Client: What is the target, and where does the binder sit?

Consultant: It is cytochrome b pre-mRNA-processing protein 3 from Eilatimonas milleporae, possibly a single domain. The nanobody covers a site of helices and loops that mixes charged and hydrophobic side chains. Every structure and binding outcome here is computed, not measured.

Client: The target sequence is: MILRWLRERRMLPAVHMVYTSIVRAARQEVFHSGFAVPDTLDGRFDLILLHMALVVDRLRKGVDVGDDDLLFARRLQEVMIEDMDRSLREMGVGDLSVGKQIKKMGAAWLGRLDAYSTALERGAAPQALEDVLARNLYRQEEGAGVDDTDGRTAVPADVIALLAGYVRDVKQAIDGAATQDIRAWRIALPAPPRPAERKIRT

The starting nanobody, numbered sequentially rather than by an antibody scheme, is: EVQLVESGGGLVQPGGSLRLSCAASGGSISNAWMGWFRQAPGKEREFVAAISISWGLTAYADSVKGRFTISADNSKNTAYLQMNSLKPEDTAVYYCAKERSGKYPDWGQGTLVTVSS

The two are predicted to dock like this:
Amino acid sequence: MILRWLRERRMLPAVHMVYTSIVRAARQEVFHSGFAVPDTLDGRFDLILLHMALVVDRLRKGVDVGDDDLLFARRLQEVMIEDMDRSLREMGVGDLSVGKQIKKMGAAWLGRLDAYSTALERGAAPQALEDVLARNLYRQEEGAGVDDTDGRTAVPADVIALLAGYVRDVKQAIDGAATQDIRAWRIALPAPPRPAERKIRT
Amino acid sequence: EVQLVESGGGLVQPGGSLRLSCAASGGSISNAWMGWFRQAPGKEREFVAAISISWGLTAYADSVKGRFTISADNSKNTAYLQMNSLKPEDTAVYYCAKERSGKYPDWGQGTLVTVSS
């Protein structure tokens, strides 16, 4: 519909600004130096996906959510996928424009969004978020396999718990904001805490 | 320090197949992109293929698309390059690389592939 197309076009500058703001929040050095998230393209995107999940989930769920919020959330996700594709090309990896690869990127994102959303629901198990963080940011699972011992040290549970506290604080800040303020990035996110120093080999 | 060891290179006739392996130690392949590159004598190193286990994504240079398949076995911390329908133009030293910070700082020593009658 032409009216929808015009609304989409007009909101694009705000979508890019919000995406850039999410990236800035996710790119804080402490996530790598303090929380031991791998400083790789995948690790950097895992942090972006975490923050994106909190924003997107807010814009699609809630009594105040309208059609412009849903459209904004969809465009935001599309900008993220385009950013991933661009980053891979800049790294010298080949073209990911084959439709099959784009579908895989979208499916991986939707799986992560669902996992974070479920872990943050009221009534979720006490350690649900910590388990999702261990799996998605660190590739750690309960009863990790033999390949996890090949020069890799598991991230301590207290570091993951501290990160989970940060994620809950960010969710609370986002959930407490009106959707119009999120789309204008008129929100203040809490800063991540700094974990105690320890030797973690990555 | 991440260490990467390639194996599986050798002499093969045109149309033949080889499977290269890249065994990693000192770091996991599951949290980074793993890439294969090659360098023929007198030429610059060129991209061949790459894989992200965590994202389930693969990428290929146009010159090898449809003939080469990259894969990984996380349980063995090993990436693979299956090379089919080999041509003399595929003759090169093949290198495995592990991504960090959006670049490939970690490389193996290389394995020679020669495609010749």

Round one mutates the binder's CDR2, where S54 hydrogen-bonds to target D42 and R139, and L57 rests on Q101, K104 and M105. With S54Y and L57F, would binding strengthen?

Consultant: No, it is predicted to weaken. Y54 trades its predecessor's hydrogen bonds for one to target R112, while F57 adds L88. The lost bonds may outweigh the extra packing.

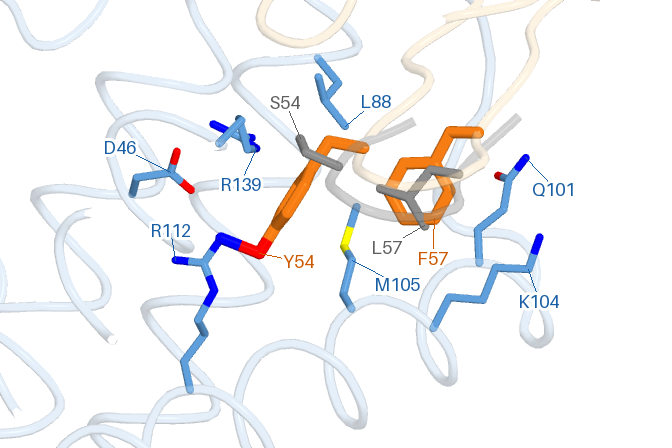
S54Y and L57F near target L88, R112 and R139, with old side chains gray, new ones orange and target residues blue. Throughout, dashed lines are the polar contacts of just the one model drawn; the text goes by what most predictions agree on, which may be fewer bonds.

Client: In CDR3, R100 grazes target D39 and T40, and S101 hydrogen-bonds to D39. Would R100N and S101D leave binding unaffected?

Consultant: No, predicted binding drops sharply. D101 forms a salt bridge with target R44 but sits beside the negative D39. Repulsion may contribute, as may losing R100's positive charge.

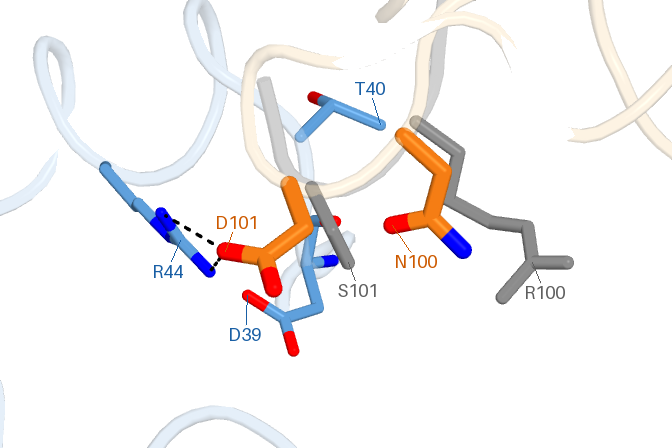
R100N and S101D beside target D39, T40 and R44.

Client: Binder W55 lies against target D42, L49, M84 and A108. What is the expected effect of W55Q with L57N?

Consultant: Diminished binding. Q55 keeps only D42, and N57 only K104, now with a hydrogen bond. Smaller polar side chains probably leave hydrophobic surface uncovered.

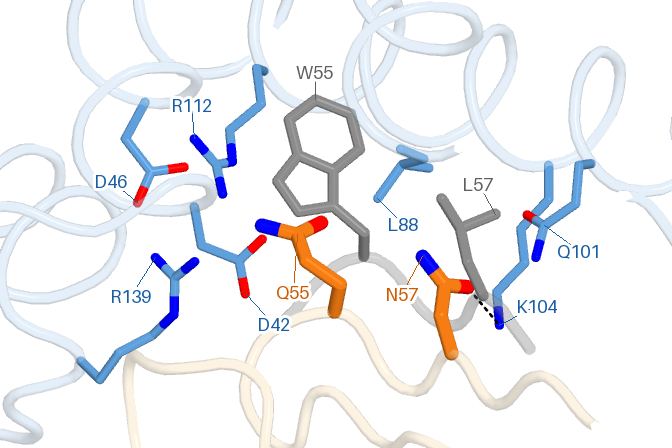
W55Q and L57N near target D42, L88 and K104.

Client: CDR1's N31 touches target P38 and bonds to T40 through its backbone; CDR3's P105 has no lasting contact. What do N31R and P105A do to affinity?

Consultant: They raise predicted affinity, making this the best design so far. R31 keeps the same contacts and A105 gains none, so the contacts do not explain the gain.

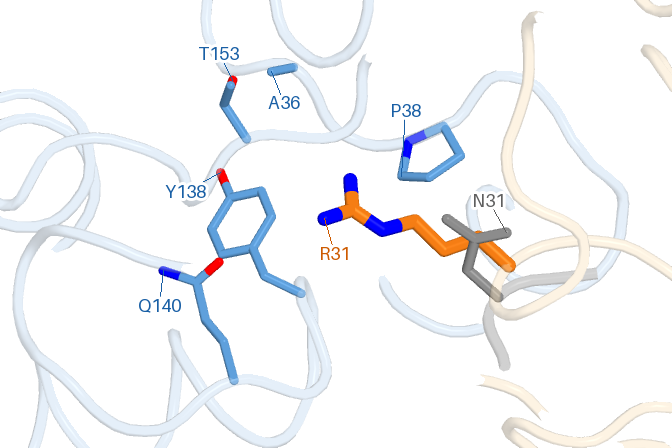
N31R near target P38 and Y138.

Client: Binder W55 now also touches target F45, while CDR3's G102 skims L41, R44 and M91. Which binds more tightly, a W55Y and G102V variant or the best design so far?

Consultant: The best design so far, by a wide predicted margin. The variant has no reliable modelled placement. Tyrosine may underfill tryptophan's space, or valine may strain the loop.

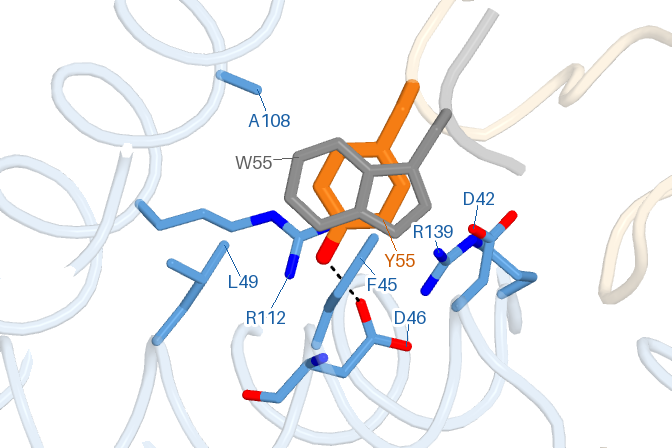
W55Y near target D42, F45, L49 and A108.

Client: In CDR1, G26 brushes target D150 and S30 brushes R152. Is binding lower or higher after G26V and S30R?

Consultant: Lower, in the prediction. R30 meets target R139 and forms a salt bridge with E141, but V26 makes no stable contact and binder A32 loses T40. A new salt bridge is no guarantee of improvement.

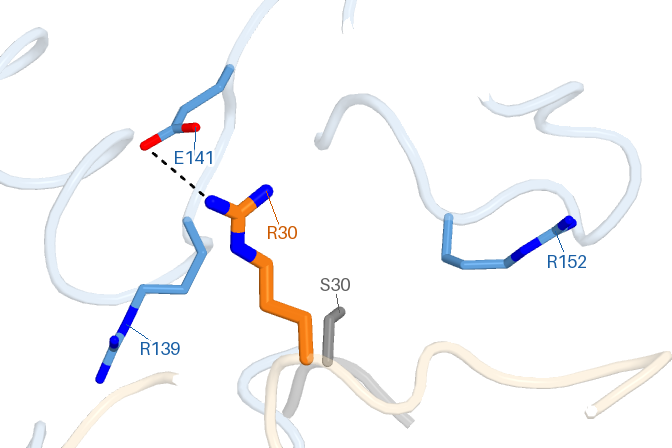
S30R near target R139, E141 and R152.

Client: Binder S54 currently bonds to target D42 and touches R139; L57 contacts K104 and M105. Would S54H with L57P strengthen binding?

Consultant: No, it is expected to weaken greatly. H54 bonds to target R112 instead, and P57 reaches only Q101. Proline gives up packing and may distort CDR2.

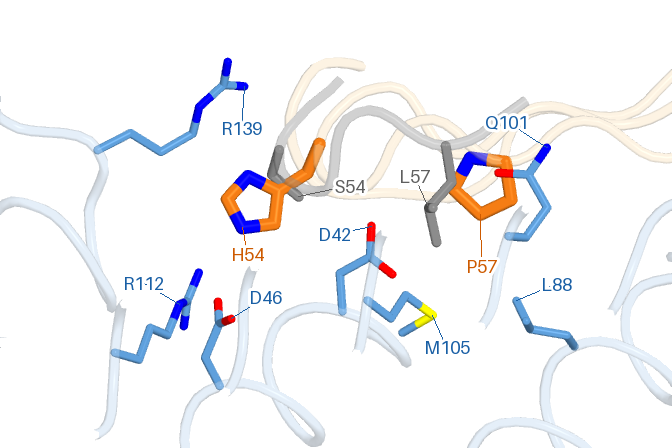
S54H and L57P near target D42, Q101 and R112.

Client: From that same serine and leucine, would S54N with L57P leave binding unaffected?

Consultant: No, predicted binding again plunges. N54 hardly reaches target R112 and R139, and P57 touches only Q101. The shared proline is a suspect, though both variants also lose the serine's bond to D42.

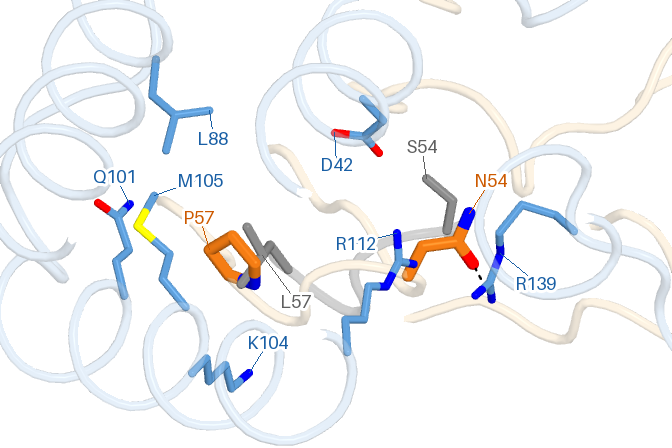
S54N and L57P near target Q101, R112 and R139.

Client: CDR2's A59 sits on target V93, and R100 grazes D39. What should I expect from A59P with R100L?

Consultant: Weaker predicted binding. P59 adds target L96 and L100 stays peripheral, but binder A32 loses T40 and W55 loses F45. Proline may disturb neighbouring packing.

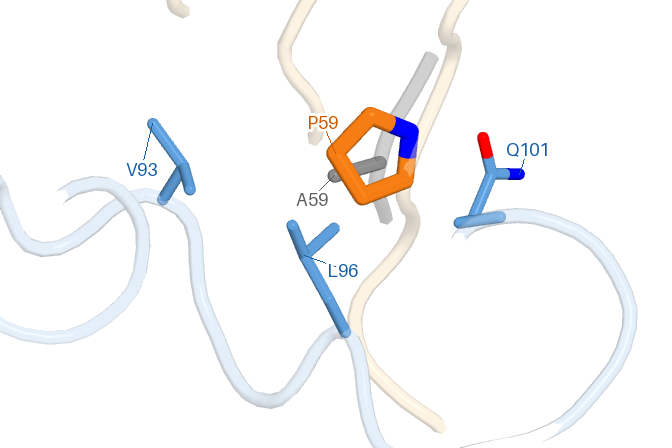
A59P beside target V93 and L96.

Client: Binder S54 still meets target D42 and R139, and L57 meets K104 and M105. What do S54Y and L57F do to affinity now that R31 and A105 are present?

Consultant: They raise it in the prediction, and this becomes the best design so far. Y54 packs against and hydrogen-bonds to target R139, while F57 spans L88, Q101, K104 and M105. Binder W33 and S52 lose their bonds to D42, but R31 now forms salt bridges with D42 and D46. That compensation may explain why a pair that loses in round one helps here.

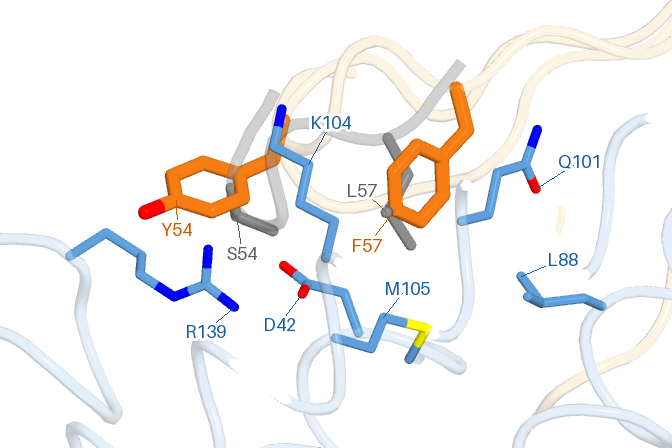
S54Y and L57F near target D42, L88, M105 and R139.

Client: Binder Y54 bonds to target R139, and CDR3's Y104 lies on M91 and bonds to its backbone. Which binds more tightly, a Y54F and Y104S variant or the best design so far?

Consultant: The best design so far is predicted to be much tighter; the variant cannot be placed with confidence. Losing the hydroxyl at 54, the ring at 104, or both could be responsible.

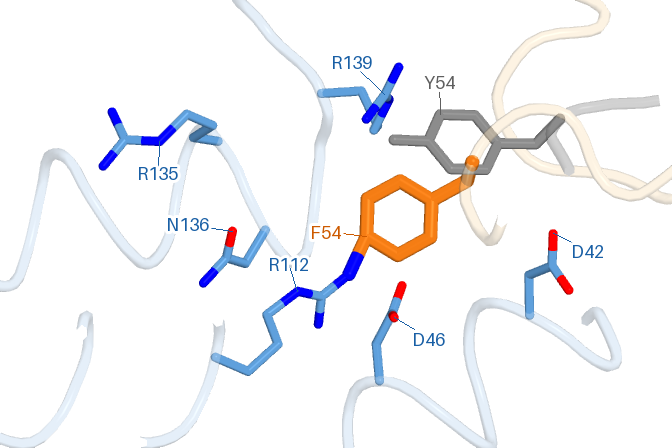
Y54F near target D42, R112 and R139.

Client: Binder R31 pairs with target D42 and D46, and F57 covers L88, Q101, K104 and M105. Is binding lower or higher after R31S and F57Y?

Consultant: Much lower, as modelled. Y57 keeps the packing and adds a bond to Q101's backbone, whereas S31 retains only P38 and T40. The lost salt bridges are the likelier cause, although neither mutation is tested alone.

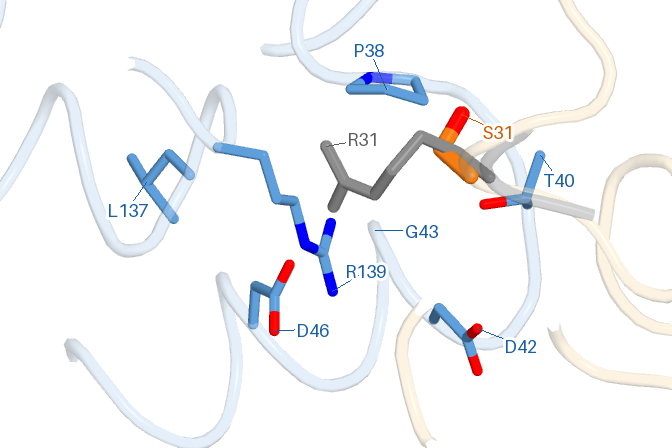
R31S near target P38, T40, D42 and D46.

Client: Beside F57's broad patch, binder A59 contacts target G92 and V93. Would F57L with A59S strengthen binding?

Consultant: No, a large weakening is predicted. S59 bonds to G92's backbone, but L57 touches only Q101 and W55 loses F45. The new bond probably cannot repay that hydrophobic contact.

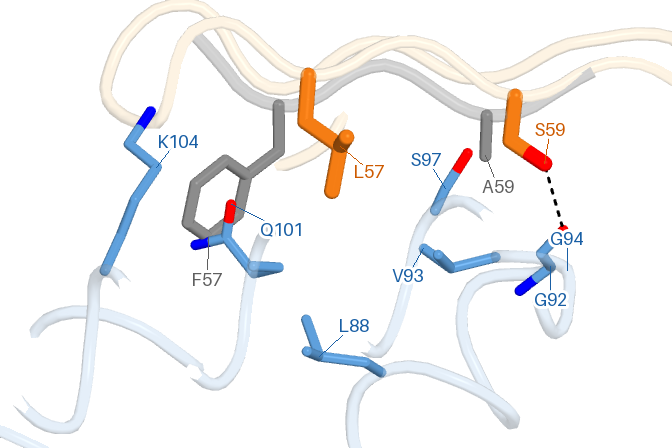
F57L and A59S near target L88, G92, V93 and Q101.

Client: CDR3's E99 lies against target T40, L41 and M91, bonding to L41's backbone, while S101 bonds to D39 and R44. Would E99Y and S101E leave binding unaffected?

Consultant: No, predicted binding falls steeply, with no trustworthy pose. Tyrosine may crowd this stretch, and glutamate, like aspartate earlier, may be repelled by D39.

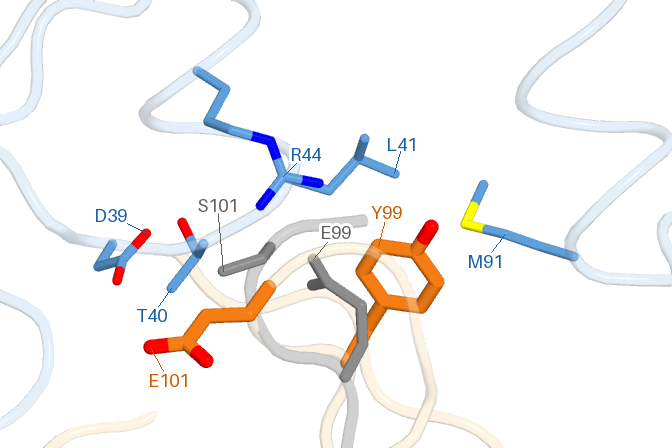
E99Y and S101E near target D39, L41, R44 and M91.

Client: CDR1's G27 has no persistent contact, while Y104 holds target M91. What is the expected effect of G27H with Y104V?

Consultant: Greatly diminished binding, and the modelled placement is uncertain. Valine cannot reproduce tyrosine's reach and hydroxyl, though replacing glycine could also strain CDR1.

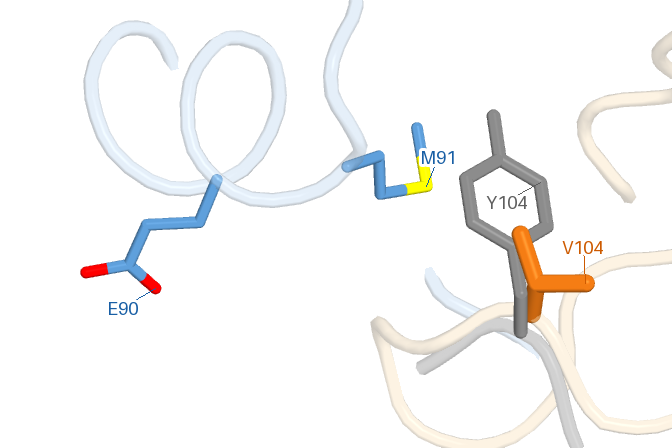
Y104V near target E90 and M91.

Client: CDR1's W33 covers target L41, L88, M91 and V93, with Y104 also on M91. What do W33V and Y104W do to affinity?

Consultant: They lower predicted affinity considerably. W104 keeps the M91 contacts and adds V93, but V33 retains only L41 and L88. The binder shifts, Y54 loses packing on R139, and W55 loses K104. Valine may leave a gap, or the larger ring at 104 may displace the binder.

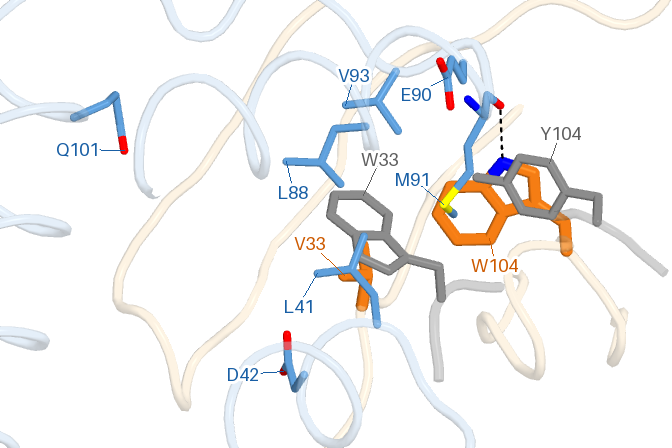
W33V and Y104W near target L41, L88, M91 and V93.

Client: Which design is best overall?

Consultant: The round ten design, carrying N31R, S54Y, L57F and P105A. It has a confidently modelled interface and is predicted to bind far better than the start.

Its sequence is: EVQLVESGGGLVQPGGSLRLSCAASGGSISRAWMGWFRQAPGKEREFVAAISIYWGFTAYADSVKGRFTISADNSKNTAYLQMNSLKPEDTAVYYCAKERSGKYADWGQGTLVTVSS

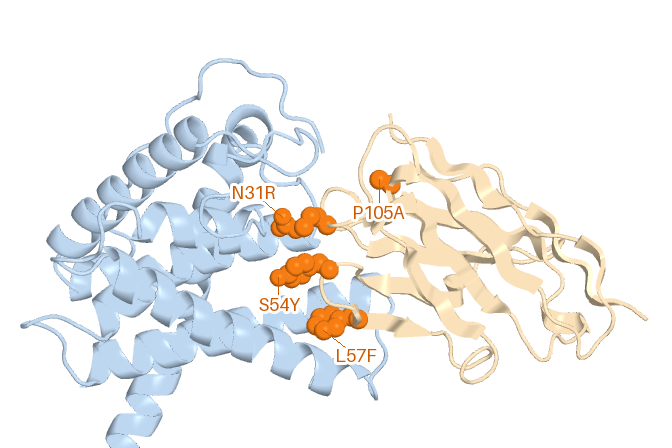
The final complex, with the target pale blue, the binder pale orange and the side chains that differ from the start as orange spheres.

Client: What does this target want from a binder?

Consultant: The predictions favor large aromatics on its hydrophobic surfaces: binder W33 over target L41, L88, M91 and V93, W55 against F45 and A108, F57 across L88 and M105, and Y104 on M91. They favor arginine at 31 facing target D42 and D46, with tyrosine at 54 against R139; Y54 and F57 help only in the design carrying R31 and A105. Binder E99 and a small, neutral S101 supply hydrogen bonds to target L41 and D39.

They disfavor shrinking those aromatics, proline at 57 or 59, and acidic side chains at 101. Because the mutations come in pairs, each single-position preference remains an inference.